# Fitting a nanobody to an acidic, partly nonpolar surface

Acidic side chains are costly to pull out of water, while nonpolar ones favor burial. The site considered here, on a plasmid stabilization protein from the Chryseobacterium group, mixes both kinds across helices bordered by a strand, so a binder must accommodate them side by side.

Target sequence, possibly one domain of the protein: MYIFWTNRAKSDLEILEDFLIENWGFDVLEDFYEILERKISLLENGNLIHQKYEDTEFHKLLVTKHNSIIYEISGNQINLLNMINNFRNPDSNYNLITEK

Starting nanobody: EVQLVESGGGLVQPGGSLRLSCAASGFTSGDLLMSWVRQAPGKGLEWVATISLGDRSKYYVDSVKGRFTISRDNAKKSLYLQMNSLRAEDTAVYYCARLLSLRAVRTGEVNIAHRGQGTLVTVSS

The two are predicted to dock like this:
């Protein structure tokens, strides 16, 4: 499977990077990237069962306790659509994702 | 199979400029963090710069800040290093690399998952 980062997902990642550096320091950002790379590798290699996101055609990948990636599968490509904060209001996350 | 191919090295006078390119192919998960590392003659590997996927999160070793700019083109799977105001101490073989973590940014320690064969930059009068 090929991983494609949408512009929205890239922007979400940049915002999260800034947040982690500003509030928790570089050590936490290091840890986050190690986890993210492992999770993306599992997704790319097909070494996980795709979890459905609510009642949508989209899927959810838990990255850390606080953050998930929303994605879709299109042929041999996985499109990463958003990174969401798991503590954020669920309706806000749902509305943001489903308006795509 | 992952392949990284560097190009753009050469001989340049002090104060000159070069732009290095890296073509990446065969990555399974390898385009989150892309880096340049270098090896001066008789020295170990030194981390130079890292860029995250989002083109705005860029990190540099102190000795090159303000002179070097890392960039990437995700559609072309390409990584670049614009080197300005080159100095003799910048003479090295430069490698495009996928690092295992951002640890190099904090400590300077280089843990490489993949790298190319390198491109030689010589800064000399």

All structures and effects on binding described here come from a prediction model, not from experiments. Residues are numbered sequentially along each chain, without an antibody numbering scheme. Each mutant is made from, and compared with, the parent sequence, meaning the best design so far.

## 1. L32K and R106M

Binder Leu32, in the CDR1 loop, rests against target Trp5, Leu36 and Glu37, while Arg106 in CDR3 forms salt bridges with target Asp27 and Glu30. Computed binding goes down sharply, and no reliable bound structure emerges. Burying lysine's charge or losing the salt bridges could each be responsible.

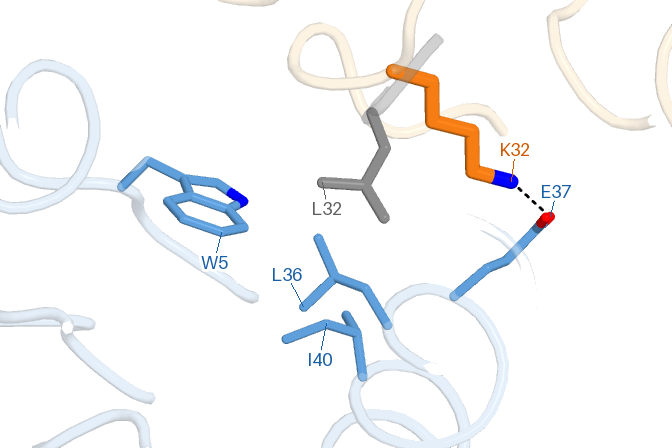
L32K beside target Trp5, Leu36, Glu37 and Ile40, with the old side chain gray, the new one orange and target residues blue. In every panel, a dashed line is a polar contact in that particular model; a bond that most other predictions lack is treated as absent in the text.

## 2. S57D and L102F

Binder Ser57, in CDR2, hydrogen-bonds to target Glu17, and binder Leu102 lies against target Phe26, Leu29 and Tyr33. Predicted binding is weaker, with the nanobody's placement uncertain. Aspartate may repel the glutamate, and phenylalanine may fit leucine's space poorly.

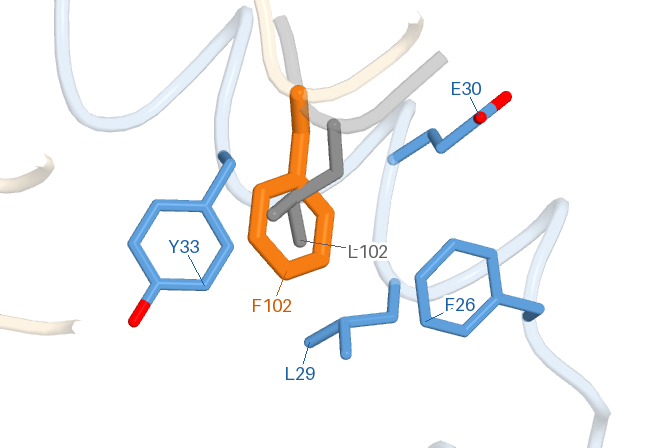
L102F with target Phe26, Leu29, Glu30 and Tyr33.

## 3. L32H and R98H

Binder Leu32 contacts target Trp5, Leu36 and Glu37, and binder Arg98 pairs with that same glutamate. This mutant is predicted to bind more weakly. Its contacts are unresolved, but histidine, polar and mostly uncharged, probably replaces neither leucine's oily surface nor arginine's charge.

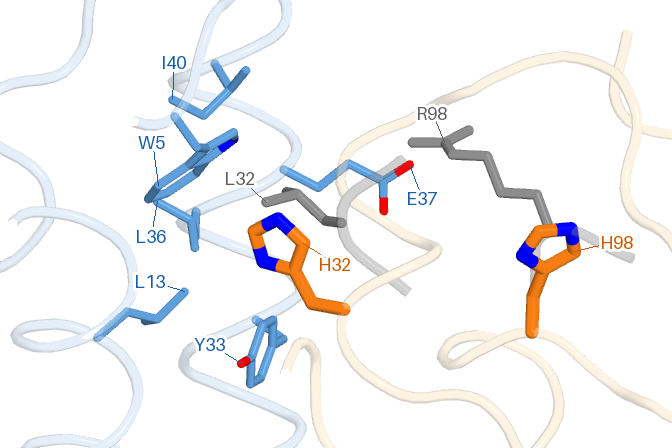
L32H and R98H near target Trp5, Leu36 and Glu37.

## 4. S101G

Ser101, in the binder's CDR3, sits against target Glu34. Computed binding goes up, and S101G enters the parent sequence. The glycine only grazes target Glu37, while binder Leu53 loses target Leu13 and binder Arg106 loses its bridge to target Asp27. These contacts do not explain the gain; added backbone freedom might.

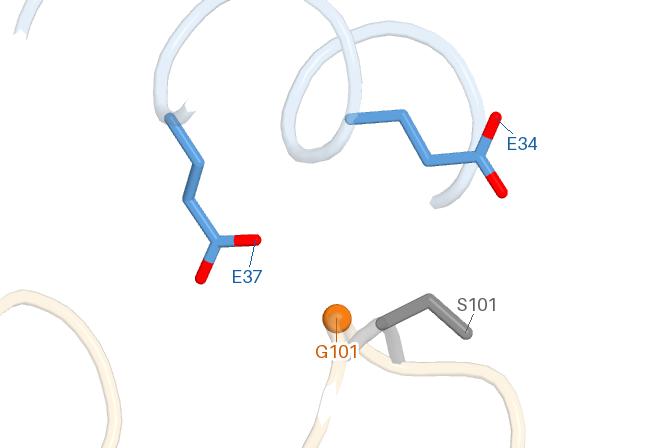
S101G with target Glu34 and Glu37.

## 5. L102Y

Binder Leu102 now nestles among target Phe26, Leu29, Glu30 and Tyr33. With tyrosine there, predicted binding is much weaker, and the complex has no dependable geometry. Because the substitution stands alone, it suggests that this mostly nonpolar patch favors leucine's particular size and shape.

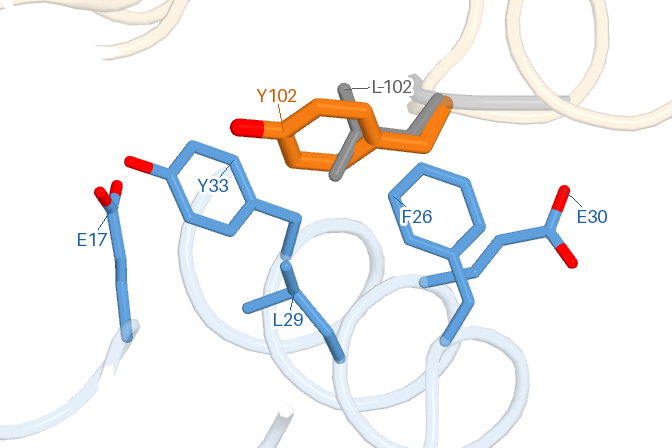
L102Y among target Phe26, Leu29, Glu30 and Tyr33.

## 6. L53Y and L102T

Binder Leu53 touches target Trp5 and Lys10, while binder Leu102 occupies the patch around target Leu29 and Tyr33. Computed binding drops steeply, leaving no trustworthy arrangement. Threonine may underfill the patch and tyrosine may crowd its neighbors, but their effects cannot be separated.

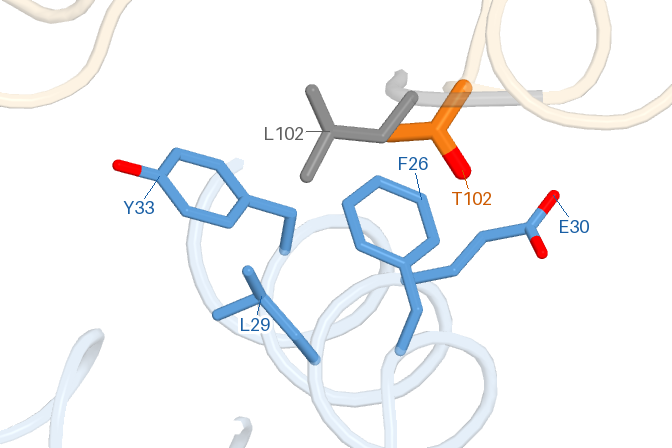
L102T laid onto the parent's pose, with target Phe26, Leu29, Glu30 and Tyr33.

## 7. L32F and R103Y

Binder Leu32 meets target Trp5, Leu36 and Glu37. Binder Arg103 makes a backbone hydrogen bond to target Glu30 and a salt bridge with target Glu34. The mutant is predicted to bind far more weakly and cannot be placed reliably. An ill-fitting ring at position 32 or the lost charge pair could explain this.

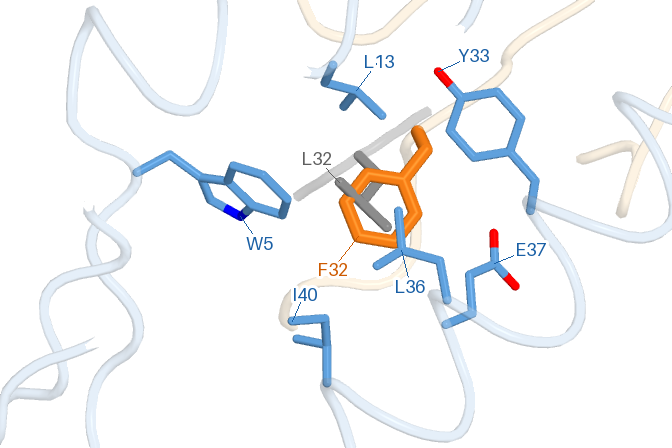
L32F near target Trp5, Leu36, Glu37 and Ile40.

## 8. L33W and L102Y

Binder Leu33 and Leu102 both lean on target Tyr33, and Leu102 also reaches target Phe26, Leu29 and Glu30. Predicted binding is much weaker, with no settled structure. L102Y alone already causes a large loss, so little can be inferred about the tryptophan.

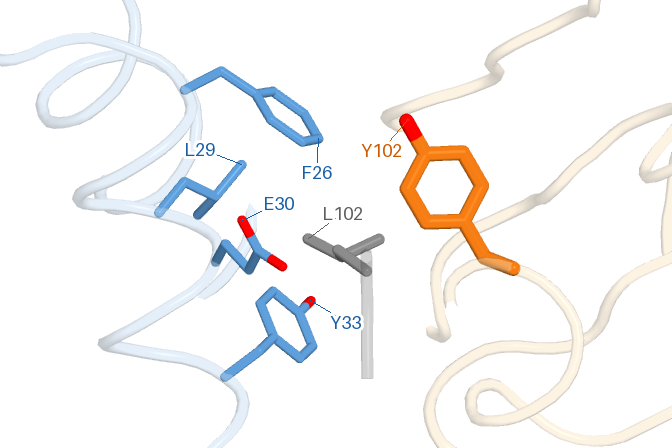
L102Y laid onto the parent's pose, beside target Phe26, Leu29, Glu30 and Tyr33.

## 9. L53F and R56A

Binder Leu53 contacts target Trp5 and Lys10, while binder Arg56 lies along target Glu14 and forms a salt bridge with target Asp18. Computed binding goes down. Phenylalanine keeps leucine's partners and adds target Leu13, and binder Ser52 gains a hydrogen bond to target Glu17. Alanine, however, only skims target Glu14 and Glu17, so the lost bridge plausibly outweighs those gains.

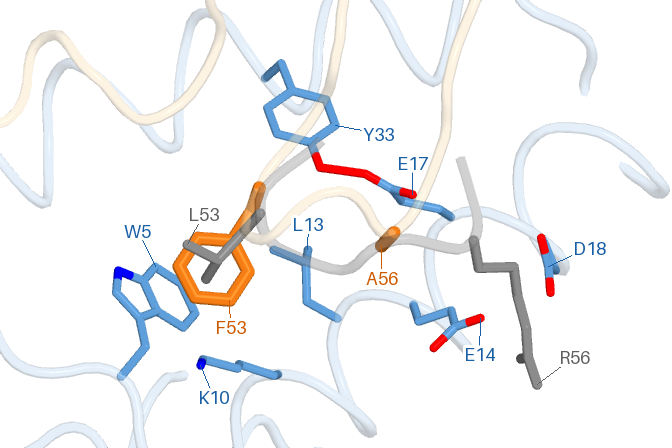
L53F and R56A with target Trp5, Lys10, Leu13, Glu14 and Asp18.

## 10. L33I and S52Y

Binder Leu33 rests on target Tyr33, and binder Ser52 lightly contacts target Glu17 and Tyr33. Predicted binding is weaker, and the new contacts are uncertain. Tyrosine may be too large for serine's place, or isoleucine's branching may suit the target ring less well.

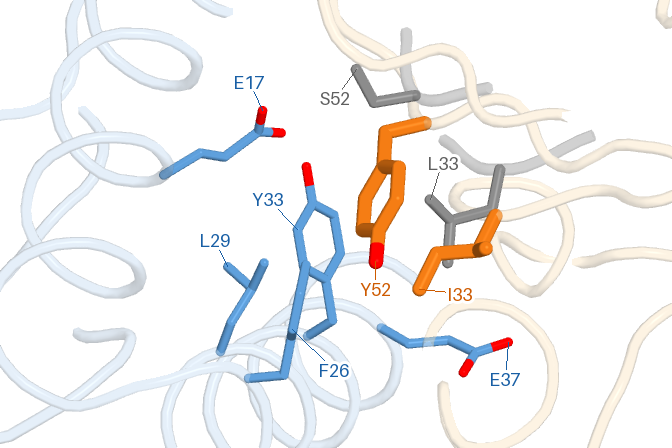
S52Y and L33I near target Glu17 and Tyr33.

## 11. G54T and S57V

Binder Gly54 scarcely reaches target Glu14, and binder Ser57 hydrogen-bonds to target Glu17. This mutant is predicted to bind much more tightly, and both substitutions are carried forward. Threonine contacts target Leu13, Glu14 and Glu17 and hydrogen-bonds to the last. Valine meets target Glu17 and Leu29, although binder Arg106 loses contact with target Phe26. Together, the pair seems to bury more nonpolar surface while still giving the glutamate a polar partner.

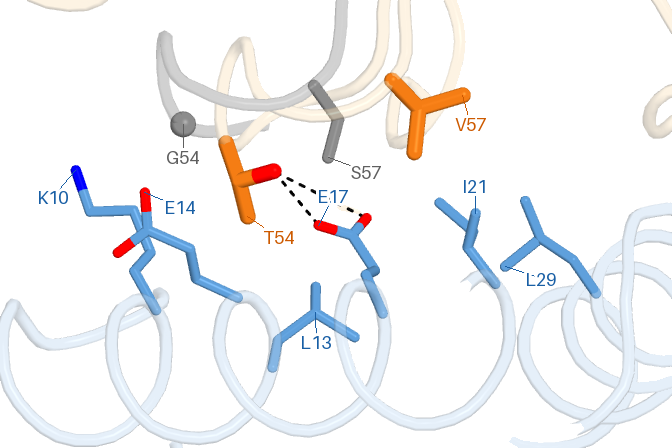
G54T and S57V with target Leu13, Glu14, Glu17 and Leu29.

## 12. S52T and R56A

Binder Ser52 brushes target Glu17 and Tyr33, while binder Arg56 now forms salt bridges with target Glu14 and Asp18. Computed binding falls sharply. The new threonine lies against target Tyr33 and alanine still touches target Glu14, but both bridges vanish, and binder Thr54 and Val57 lose some packing. Both mutants containing R56A fare worse, which suggests that the charge matters, though neither isolates it.

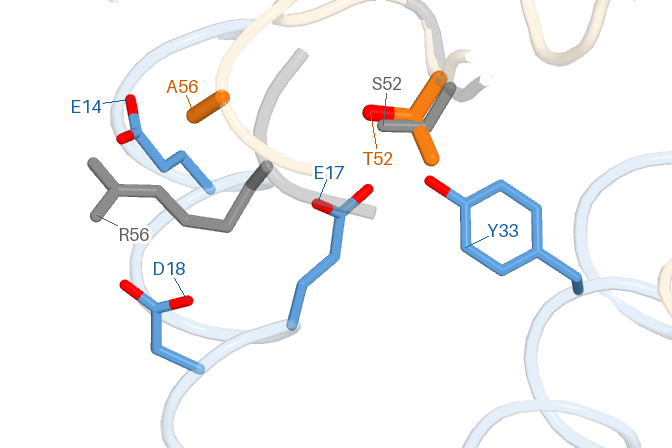
R56A and S52T with target Glu14, Glu17, Asp18 and Tyr33.

## 13. D55S and L100H

Binder Asp55 has no lasting contact with the target, and binder Leu100 only grazes target Glu37. Predicted binding is stronger, so both substitutions join the parent sequence. Neither adds a direct contact. Elsewhere, binder Ser52 gains a hydrogen bond to target Glu17, binder Arg106 regains target Phe26, and binder Arg56 loses its bridge to target Glu14. Removing a negative charge near an acidic surface may help, but neither substitution can be credited alone.

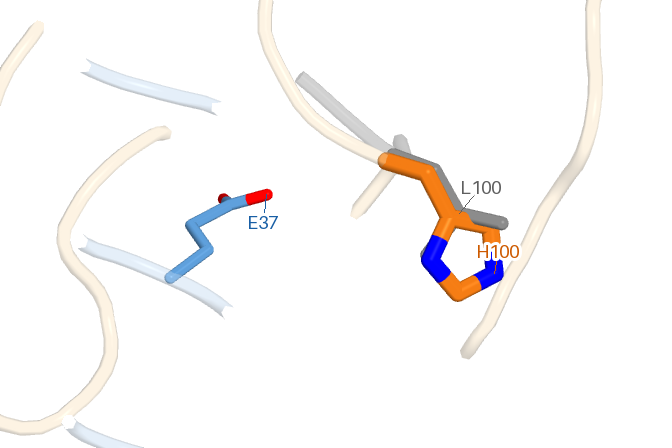
L100H beside target Glu37.

## 14. L102F

Binder Leu102 still sits among target Phe26, Leu29, Glu30 and Tyr33. Computed binding goes down greatly. Phenylalanine retains only Glu30 and Tyr33 of those partners, and binder Ser52 loses its hydrogen bond. Being nonpolar is apparently not enough here, and leucine's branched shape probably matters too.

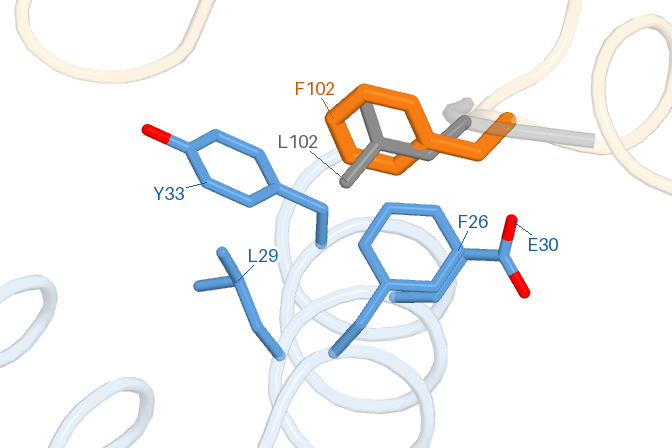
L102F among target Phe26, Leu29, Glu30 and Tyr33.

## 15. G101N and L102Y

The backbone of binder Gly101 now hydrogen-bonds to target Glu37, and binder Leu102 fills its usual patch. Predicted binding is far weaker. Asparagine makes only glancing contact with target Glu34, as tyrosine does with target Glu37. Losing the leucine's packing could account for the result, leaving asparagine's role unknown.

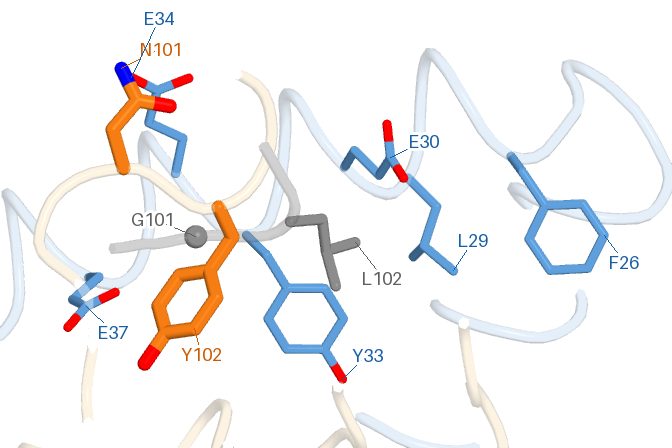
L102Y and G101N with target Phe26, Tyr33, Glu34 and Glu37.

## 16. V57S

Binder Val57, which contacts target Glu17 and Leu29, reverts to serine. The mutant is predicted to bind more weakly. Serine hardly reaches target Glu17 and misses Leu29, and neighboring CDR2 contacts rearrange. This single reversal indicates that valine contributes in its own right, probably through nonpolar packing.

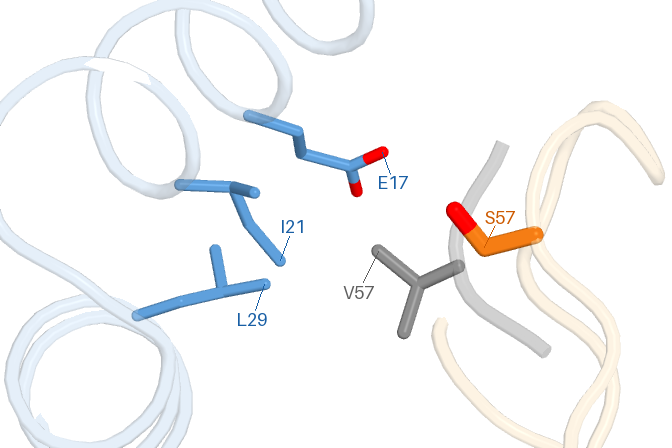
V57S with target Glu17, Ile21 and Leu29.

## 17. T28F

Binder Thr28 touches target Tyr2 and hydrogen-bonds to the backbone of target Ile3. Computed binding is essentially unchanged, and the parent sequence keeps threonine. Phenylalanine finds no consistent partner, suggesting that this position's contacts contribute little.

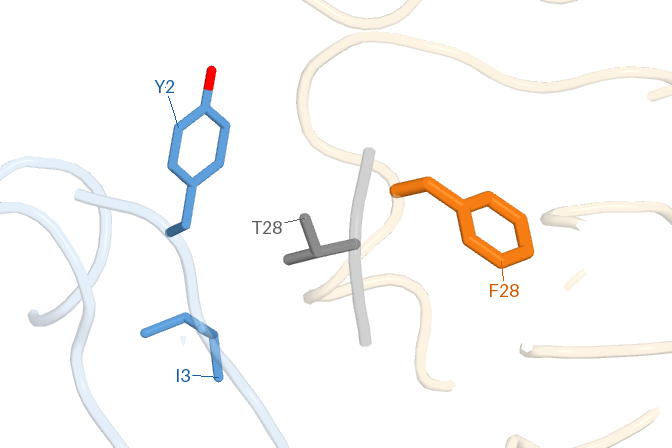
T28F beside target Tyr2 and Ile3.

## 18. S29K and T54S

Binder Ser29 hydrogen-bonds to the backbone of target Ile3. Binder Thr54 covers target Leu13, Glu14 and Glu17, hydrogen-bonding to the last. Predicted binding is much weaker. Lysine merely brushes target Trp5, Ile40 and Glu44, and binder positions 28 and 29 both lose their bonds to the strand. The new serine keeps the bond to target Glu17 but loses target Leu13. Either the detached strand contact or the missing methyl group may be responsible.

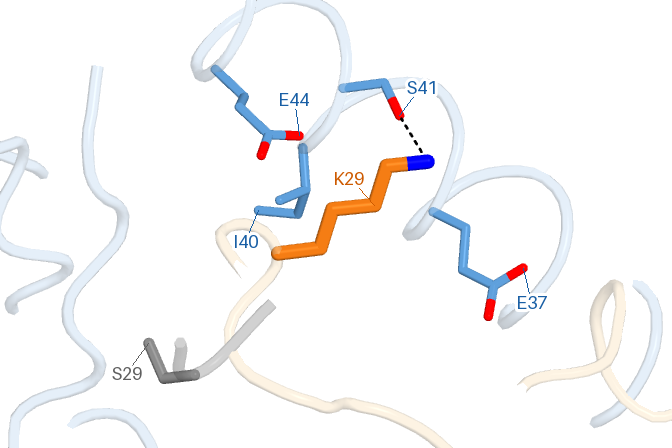
S29K, with the old binder laid onto the new pose, near target Glu37, Ile40, Ser41 and Glu44.

## What this target wants from a binder

The best design is mutant 13, which carries G54T, D55S, S57V, L100H and S101G. It is predicted to bind much more tightly than the starting nanobody, with a confidently modelled interface.

Final sequence: EVQLVESGGGLVQPGGSLRLSCAASGFTSGDLLMSWVRQAPGKGLEWVATISLTSRVKYYVDSVKGRFTISRDNAKKSLYLQMNSLRAEDTAVYYCARLHGLRAVRTGEVNIAHRGQGTLVTVSS

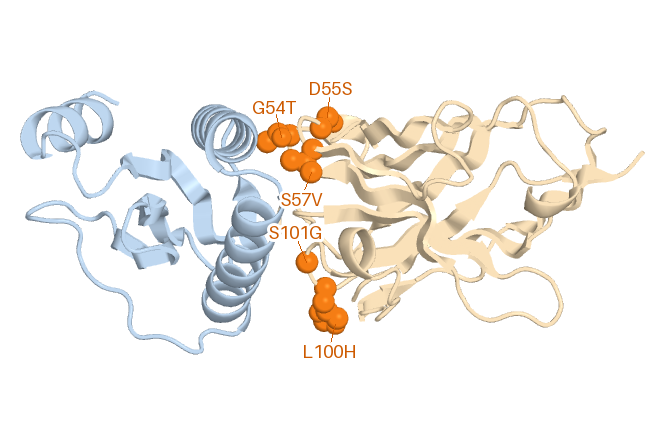
The final complex, with the target pale blue, the binder pale orange and side chains that differ from the start shown as orange spheres.

The predictions favor aliphatic side chains on the target's nonpolar patches. The clearest case is binder Leu102 against target Phe26, Leu29 and Tyr33, followed by binder Val57 beside target Leu29. Binder Leu32, near target Trp5 and Leu36, also appears worth keeping, as do binder Leu33 and Leu53, although these are changed only in pairs.

Around them, the predictions favor partners for polar groups: binder Ser52 and Thr54 for target Glu17, binder Arg56 and Arg106 for target Asp18 and Glu30, and binder Ser29 for the strand backbone. That evidence also comes from paired substitutions. Glycine is preferred to serine at binder position 101, while binder Ser55 and His100 are supported only together.

The predictions argue against aromatic rings at binder position 102 and, more tentatively, against removing interface arginines or placing acidic side chains near the target's glutamates.